The target is a bacterial general stress protein, or possibly one domain of it.

Target sequence: MDSINRNQPEDNRRDLSATDATARIRDMSDDAGSCFFCTTPLPGSDTGGTRPMSIKQADDTGALWFLSAADSHKNAEIEADPNVRLFLQASKHAGFLVLDGHATISRDRDRIEALWSPVMKTWFTEGKDDPRITVIRVQPVAGYYWDNKHGDFVAATKMAIGAAIGKTLDDSIEGTVAP

Starting minibinder: GEEEIEEEQEELEERFYSFAESNIAFLSSQSDPGFIRLNPNVLIIYRKAQKMSTPEVAKLFLLGD

Folding the sequences together gives this model.
Amino acid sequence: MDSINRNQPEDNRRDLSATDATARIRDMSDDAGSCFFCTTPLPGSDTGGTRPMSIKQADDTGALWFLSAADSHKNAEIEADPNVRLFLQASKHAGFLVLDGHATISRDRDRIEALWSPVMKTWFTEGKDDPRITVIRVQPVAGYYWDNKHGDFVAATKMAIGAAIGKTLDDSIEGTVAP
Amino acid sequence: GEEEIEEEQEELEERFYSFAESNIAFLSSQSDPGFIRLNPNVLIIYRKAQKMSTPEVAKLFLLGD
């Protein structure tokens, strides 16, 4: 228990399950738009299996969808171990979400077309038909969220790396997410 | 067109830095390993991005590695 959650009243803890968990995941994912995506690293990784990823879609099952290059390190790492961890920062209520999930890789044409954006032609030079395009689906299996209903987390981020922001979390609601 | 692509790349780069700085600030404030732990690899990624071009940062943010 960290210092901001010590002696926290029971009414500030709200564990979520089933439909409520799915709704929270979708809401925070749509608001965040991006995450740090963590895999189990393979030998030679200089980032420890971590990279940013844009969340292309959060669907009504709570699954999160991404586009990825077939020959990327993350795709090789997912094929070796599909367990992933995602860190999302939402702007509403200075929210934060950590998800543990299972990743699968596919080349579903309808999904690729739905998730495609024109800027991607810069790297996928054959457009939507580029054979290097894959889709990653992450099904969350567990998670934890913070929702600071009265705080403004943004002021601390202006201080950049290393800034302490603990005092803005005094009024936070937090809990587990079990979809 | 090309101007729209370049503009979107610049916006993605700006969003990446805002996103990365927010995550680093929040994770640095957490001390209890029972909830969230600072991922030091995020700082490595942040520093590497500072040496990248705008299109490279945009690629990193959209597609990862």

All structures and binding effects described here were computed, so however plausible, they remain unmeasured predictions.

The first mutant changed F to L at position 26 and L to H at position 60, and was predicted to bind much worse than the starting design. In the binder's first helix, F26 had rested against target F96 and W146, whereas the smaller leucine reached only F96. In the third helix, the more polar histidine nearly lost L60's contact with target P52. Either loss of hydrophobic packing could have been responsible.

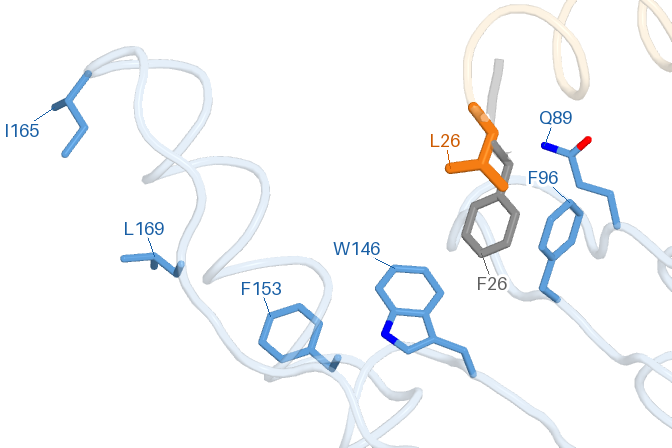
F to L at position 26 near target F96 and W146, with the old side chain gray, the new one orange and target residues blue. Here and below, any dashes link polar atoms that lie close in one sampled model; only those that persist from model to model count as bonds in the text.

Changing F to W at position 26 left predicted binding about the same. Tryptophan kept both target F96 and W146 as partners, suggesting that this aromatic patch had room for a larger ring but did not reward it. The starting design remained the current lead.

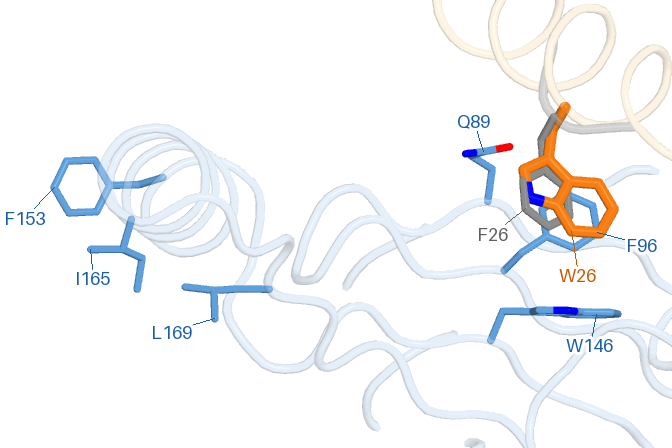
F to W at position 26, beside target F96 and W146.

With L to P at position 27, the binder was predicted to bind far worse. Leucine had touched target F96, and proline also reached W146 and F153, but the pose shifted and binder N41 lost its hold on target T47. Proline lacks a backbone amide hydrogen and may have distorted the first helix.

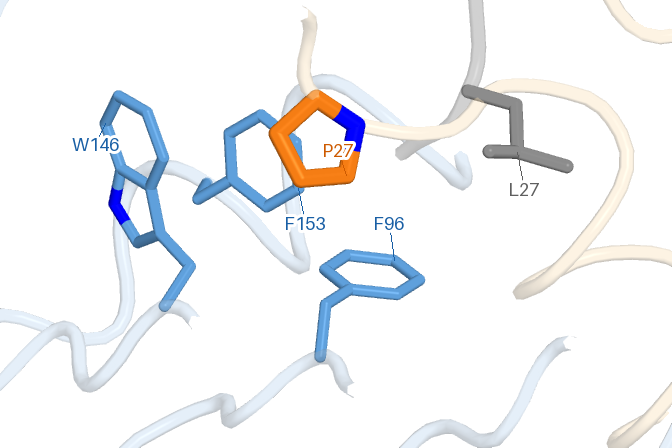
L to P at position 27 near target F96, W146 and F153, with the old binder laid onto the new pose.

A mutant combining S to T at position 31 and F to L at position 35 was predicted to bind better and became the current lead. Loop position 31 had no persistent target contact before or after. In the second helix, F35 had packed against target Y144 and W146, while leucine met F87, F96 and W146. The branched side chain may have fitted better among these rings, although neither mutation was tested alone.

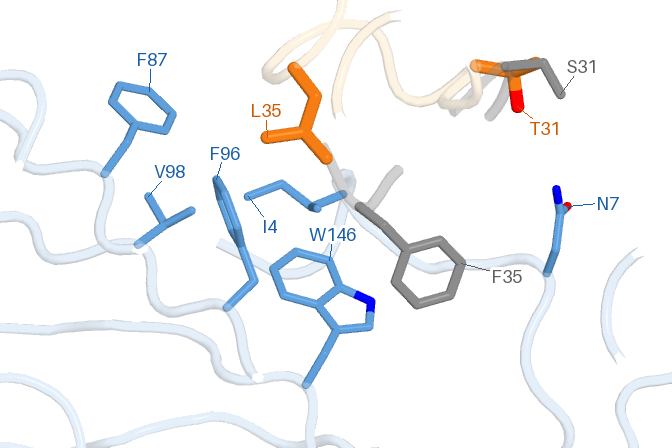
F to L at position 35 and S to T at position 31, with target F87, F96 and W146 and the old binder laid onto the new pose.

Together, L to F at position 38, K to R at position 48 and D to F at position 65 gave a mutant predicted to bind much worse than the current lead. Position 38 extended its contacts from target F87 to F36, C38 and T50, and arginine preserved the salt bridge to target D46. At the binder's C-terminus, phenylalanine touched target T47 and R51 but gave up aspartate's salt bridges to R51 and K74. Lost charge pairing was one possible cause, and crowding at position 38 another.

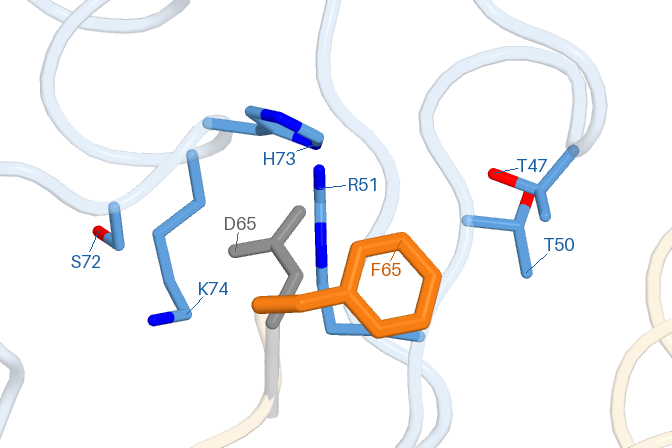
D to F at position 65, near target T47, R51 and K74.

Predicted binding also fell sharply with E to T at position 8 plus K to I at position 59. Isoleucine still touched target W123, but the short threonine lost E8's contact with target V119. The pose moved, and binder I5, Q9 and L12 let go of target V119 and T122. The start of the first helix had apparently come loose, though either mutation could have triggered this.

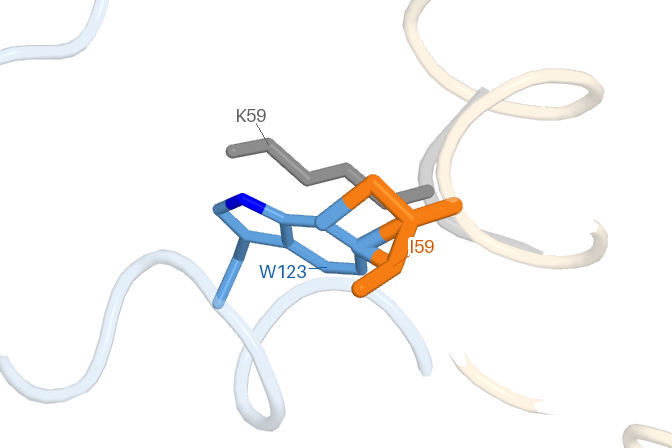
K to I at position 59, beside target W123.

The mutant with K to R at position 59 was predicted to bind better, and took over as the current lead. Both side chains lay against target W123, so the contacts alone did not explain the gain. Arginine's flat, charged guanidinium group may have stacked more favorably on the indole ring.

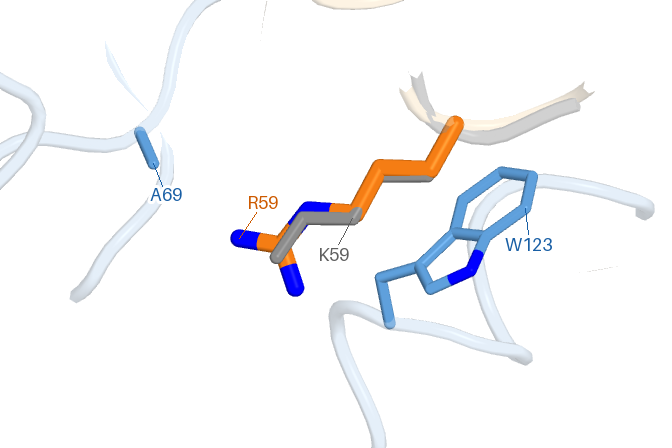
K to R at position 59, with target A69 and W123.

The next mutant carried Q to L at position 9, L to H at position 38 and N to F at position 41. It was predicted to bind better, and all three mutations passed into the current lead. L9 traded a hydrogen bond to target T122 for packing against V119 and W123. F41 likewise gave up hydrogen bonds to target T47 and T50 and lay across T47, G48 and T50, while H38 stayed on target F87. Binder D32 and L35 also gained contacts near the target's N-terminus. Burying more nonpolar surface may have outweighed the lost hydrogen bonds, but no mutation could be credited individually.

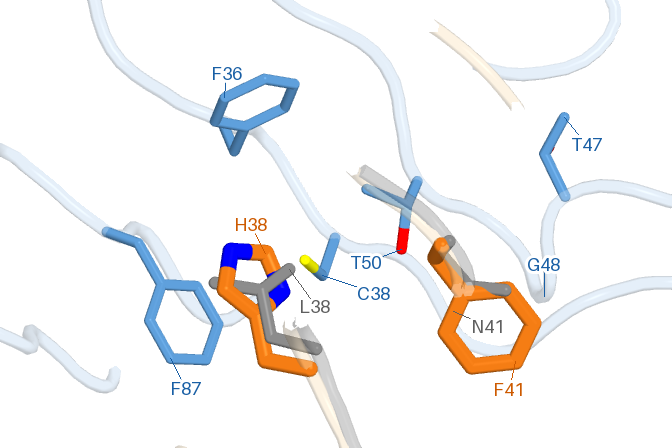
N to F at position 41 and L to H at position 38, with target T47, G48, T50 and F87.

Combining I to S at position 5, I to Y at position 45 and G to D at position 64 produced a mutant predicted to bind far worse. Its placement on the target was too uncertain to read new contacts. Previously, I5 had touched target P118 and V119, and I45 had nestled among F36, T47, T50 and P52. Tyrosine may have overfilled that site, or aspartate may have restricted the backbone at G64, which had only grazed the target.

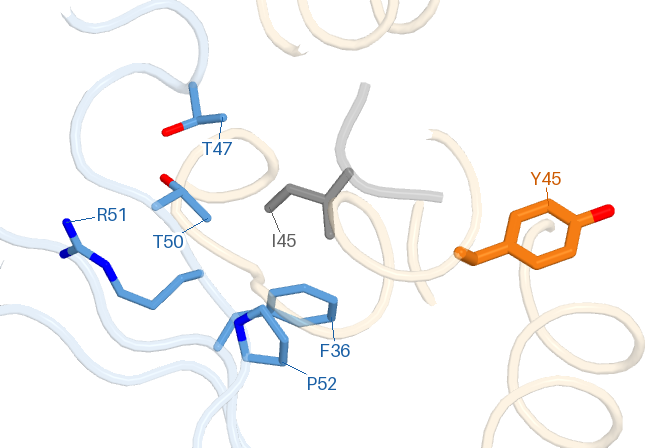
I to Y at position 45 among target F36, T47, T50 and P52, with the mutant laid onto the earlier pose.

H to I at position 38 made little difference to predicted binding, and histidine was kept. Both residues packed against target F87, suggesting that the imidazole ring was not essential to the earlier gain.

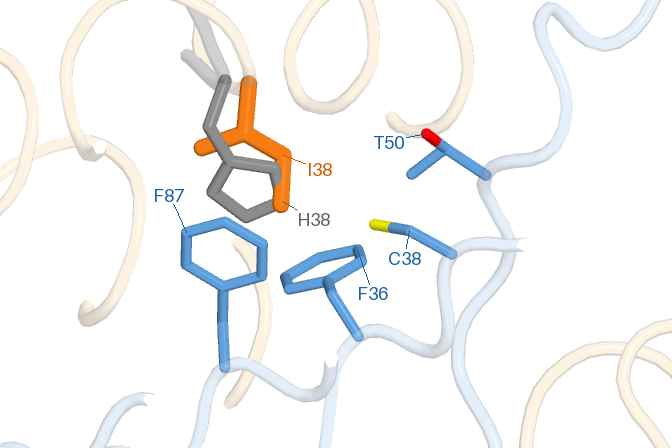
H to I at position 38, near target F36, C38, T50 and F87.

With I to L at position 44, the binder was predicted to bind about as well as the current lead. Isoleucine had only brushed target D46 and T47. Leucine made firmer contact with T47, evidently too little to matter, and was not retained.

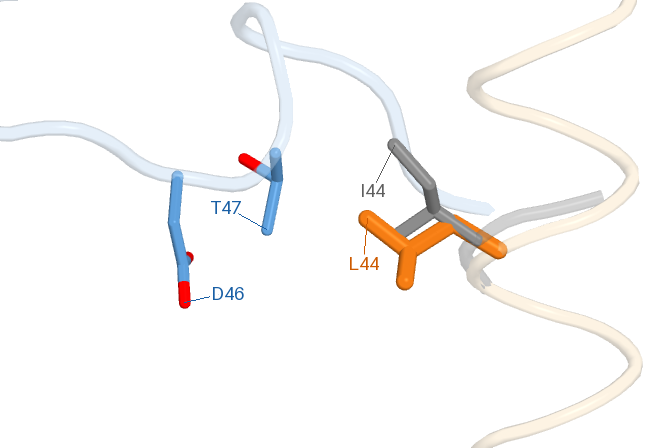
I to L at position 44, beside target D46 and T47.

Predicted binding held steady after I to Q at position 5, leaving the current lead in place. Glutamine replaced packing on target P118 and V119 with a hydrogen bond to T122, apparently an even trade. This position therefore did not seem to require a hydrophobic residue.

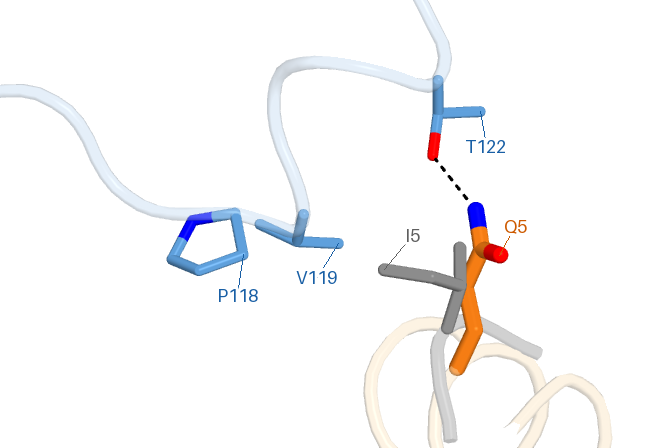
I to Q at position 5, with target P118, V119 and T122.

A mutant pairing F to Y at position 19 with H to R at position 38 was predicted to bind much worse. Y19 kept phenylalanine's contacts with target S34, C35 and F36, and added hydrogen bonds to the backbone of S34 and Q89. R38 still touched target F87 but brought its positive charge close to target R85. Repulsion there, or the cost of burying tyrosine's hydroxyl, may have exceeded what the new bonds offered.

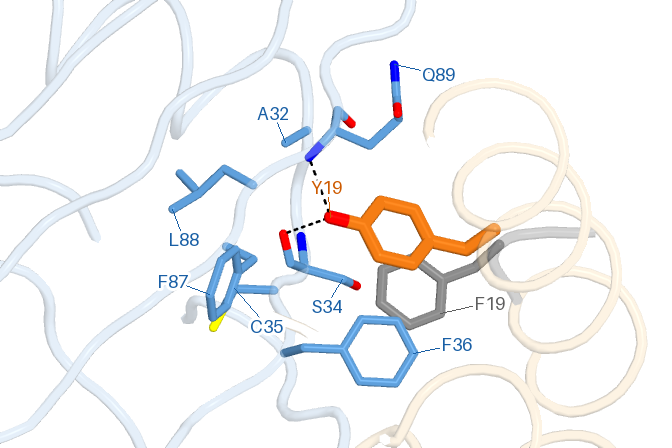
F to Y at position 19, near target S34, C35, F36 and Q89.

Introducing I to F at position 5 and S to H at position 22 left predicted binding essentially unchanged, and neither was kept. Phenylalanine covered the same target P118 and V119 as isoleucine, while histidine, like serine, only skimmed target Q89. The larger side chains found no new partners.

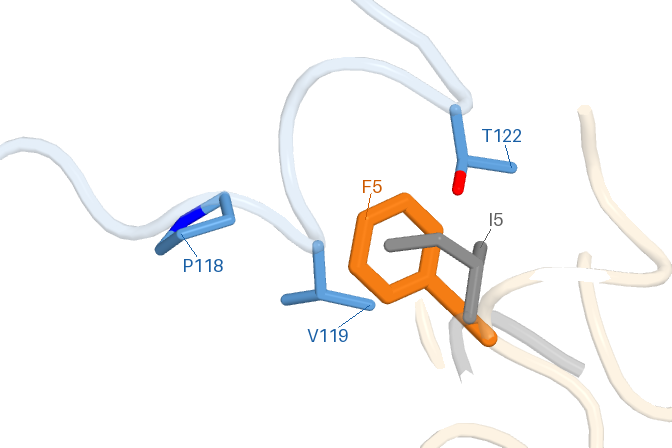
I to F at position 5, with target P118, V119 and T122.

The mutant with L to S at position 35 and G to E at position 64 was predicted to bind far worse, and had no reliable pose. L35 had packed against target I4 and W146, a role poorly suited to small, polar serine. G64 had lain loosely beside target R51, P52, M53 and K74. Both mutants with an acidic residue there lost a dependable pose, hinting that glycine mattered, but each also carried other mutations.

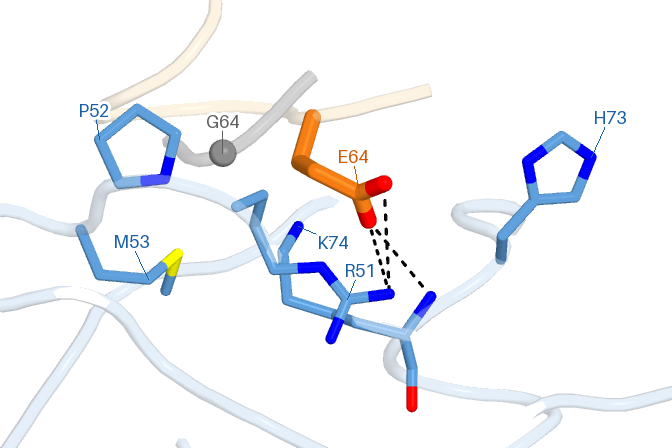
G to E at position 64, near target R51, P52, M53 and K74.

The best design overall was thus the current lead, carrying T31, L35, R59, L9, H38 and F41. It was predicted to bind far better than the starting design, with a confidently modelled interface.

Final sequence: GEEEIEEELEELEERFYSFAESNIAFLSSQTDPGLIRHNPFVLIIYRKAQKMSTPEVARLFLLGD

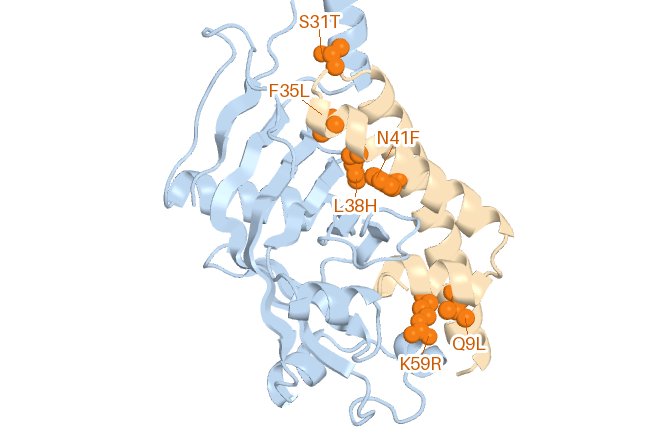
The whole final complex, with the target pale blue, the binder pale orange and side chains that differ from the start as orange spheres.

For this target, the predictions favored broad hydrophobic coverage. In the best design, binder L9 and L12 covered target V119, F19 and I45 met target F36, and F16 and L60 touched target P52. An aromatic residue at position 26 and leucine at 35 suited the target's F96 and W146 patch, and F41 lay over its T47 to T50 loop. Arginine was preferred to lysine at position 59, against target W123. Polar anchors completed the interface: the backbone of binder F61 and L62 paired with target S54, while binder R37, K48 and D65 formed salt bridges to target D2, D46 and K74.

Binder positions 5, 22 and 44 tolerated some variation, and position 38 accepted histidine or isoleucine. The predictions argued most directly against proline at position 27. Less certainly, because these mutations came in combination, they disfavored shrinking positions 8 or 26, putting serine at 35, histidine at 60, isoleucine at 59, tyrosine at 19 or 45, or arginine or phenylalanine at 38, and replacing G64 or D65.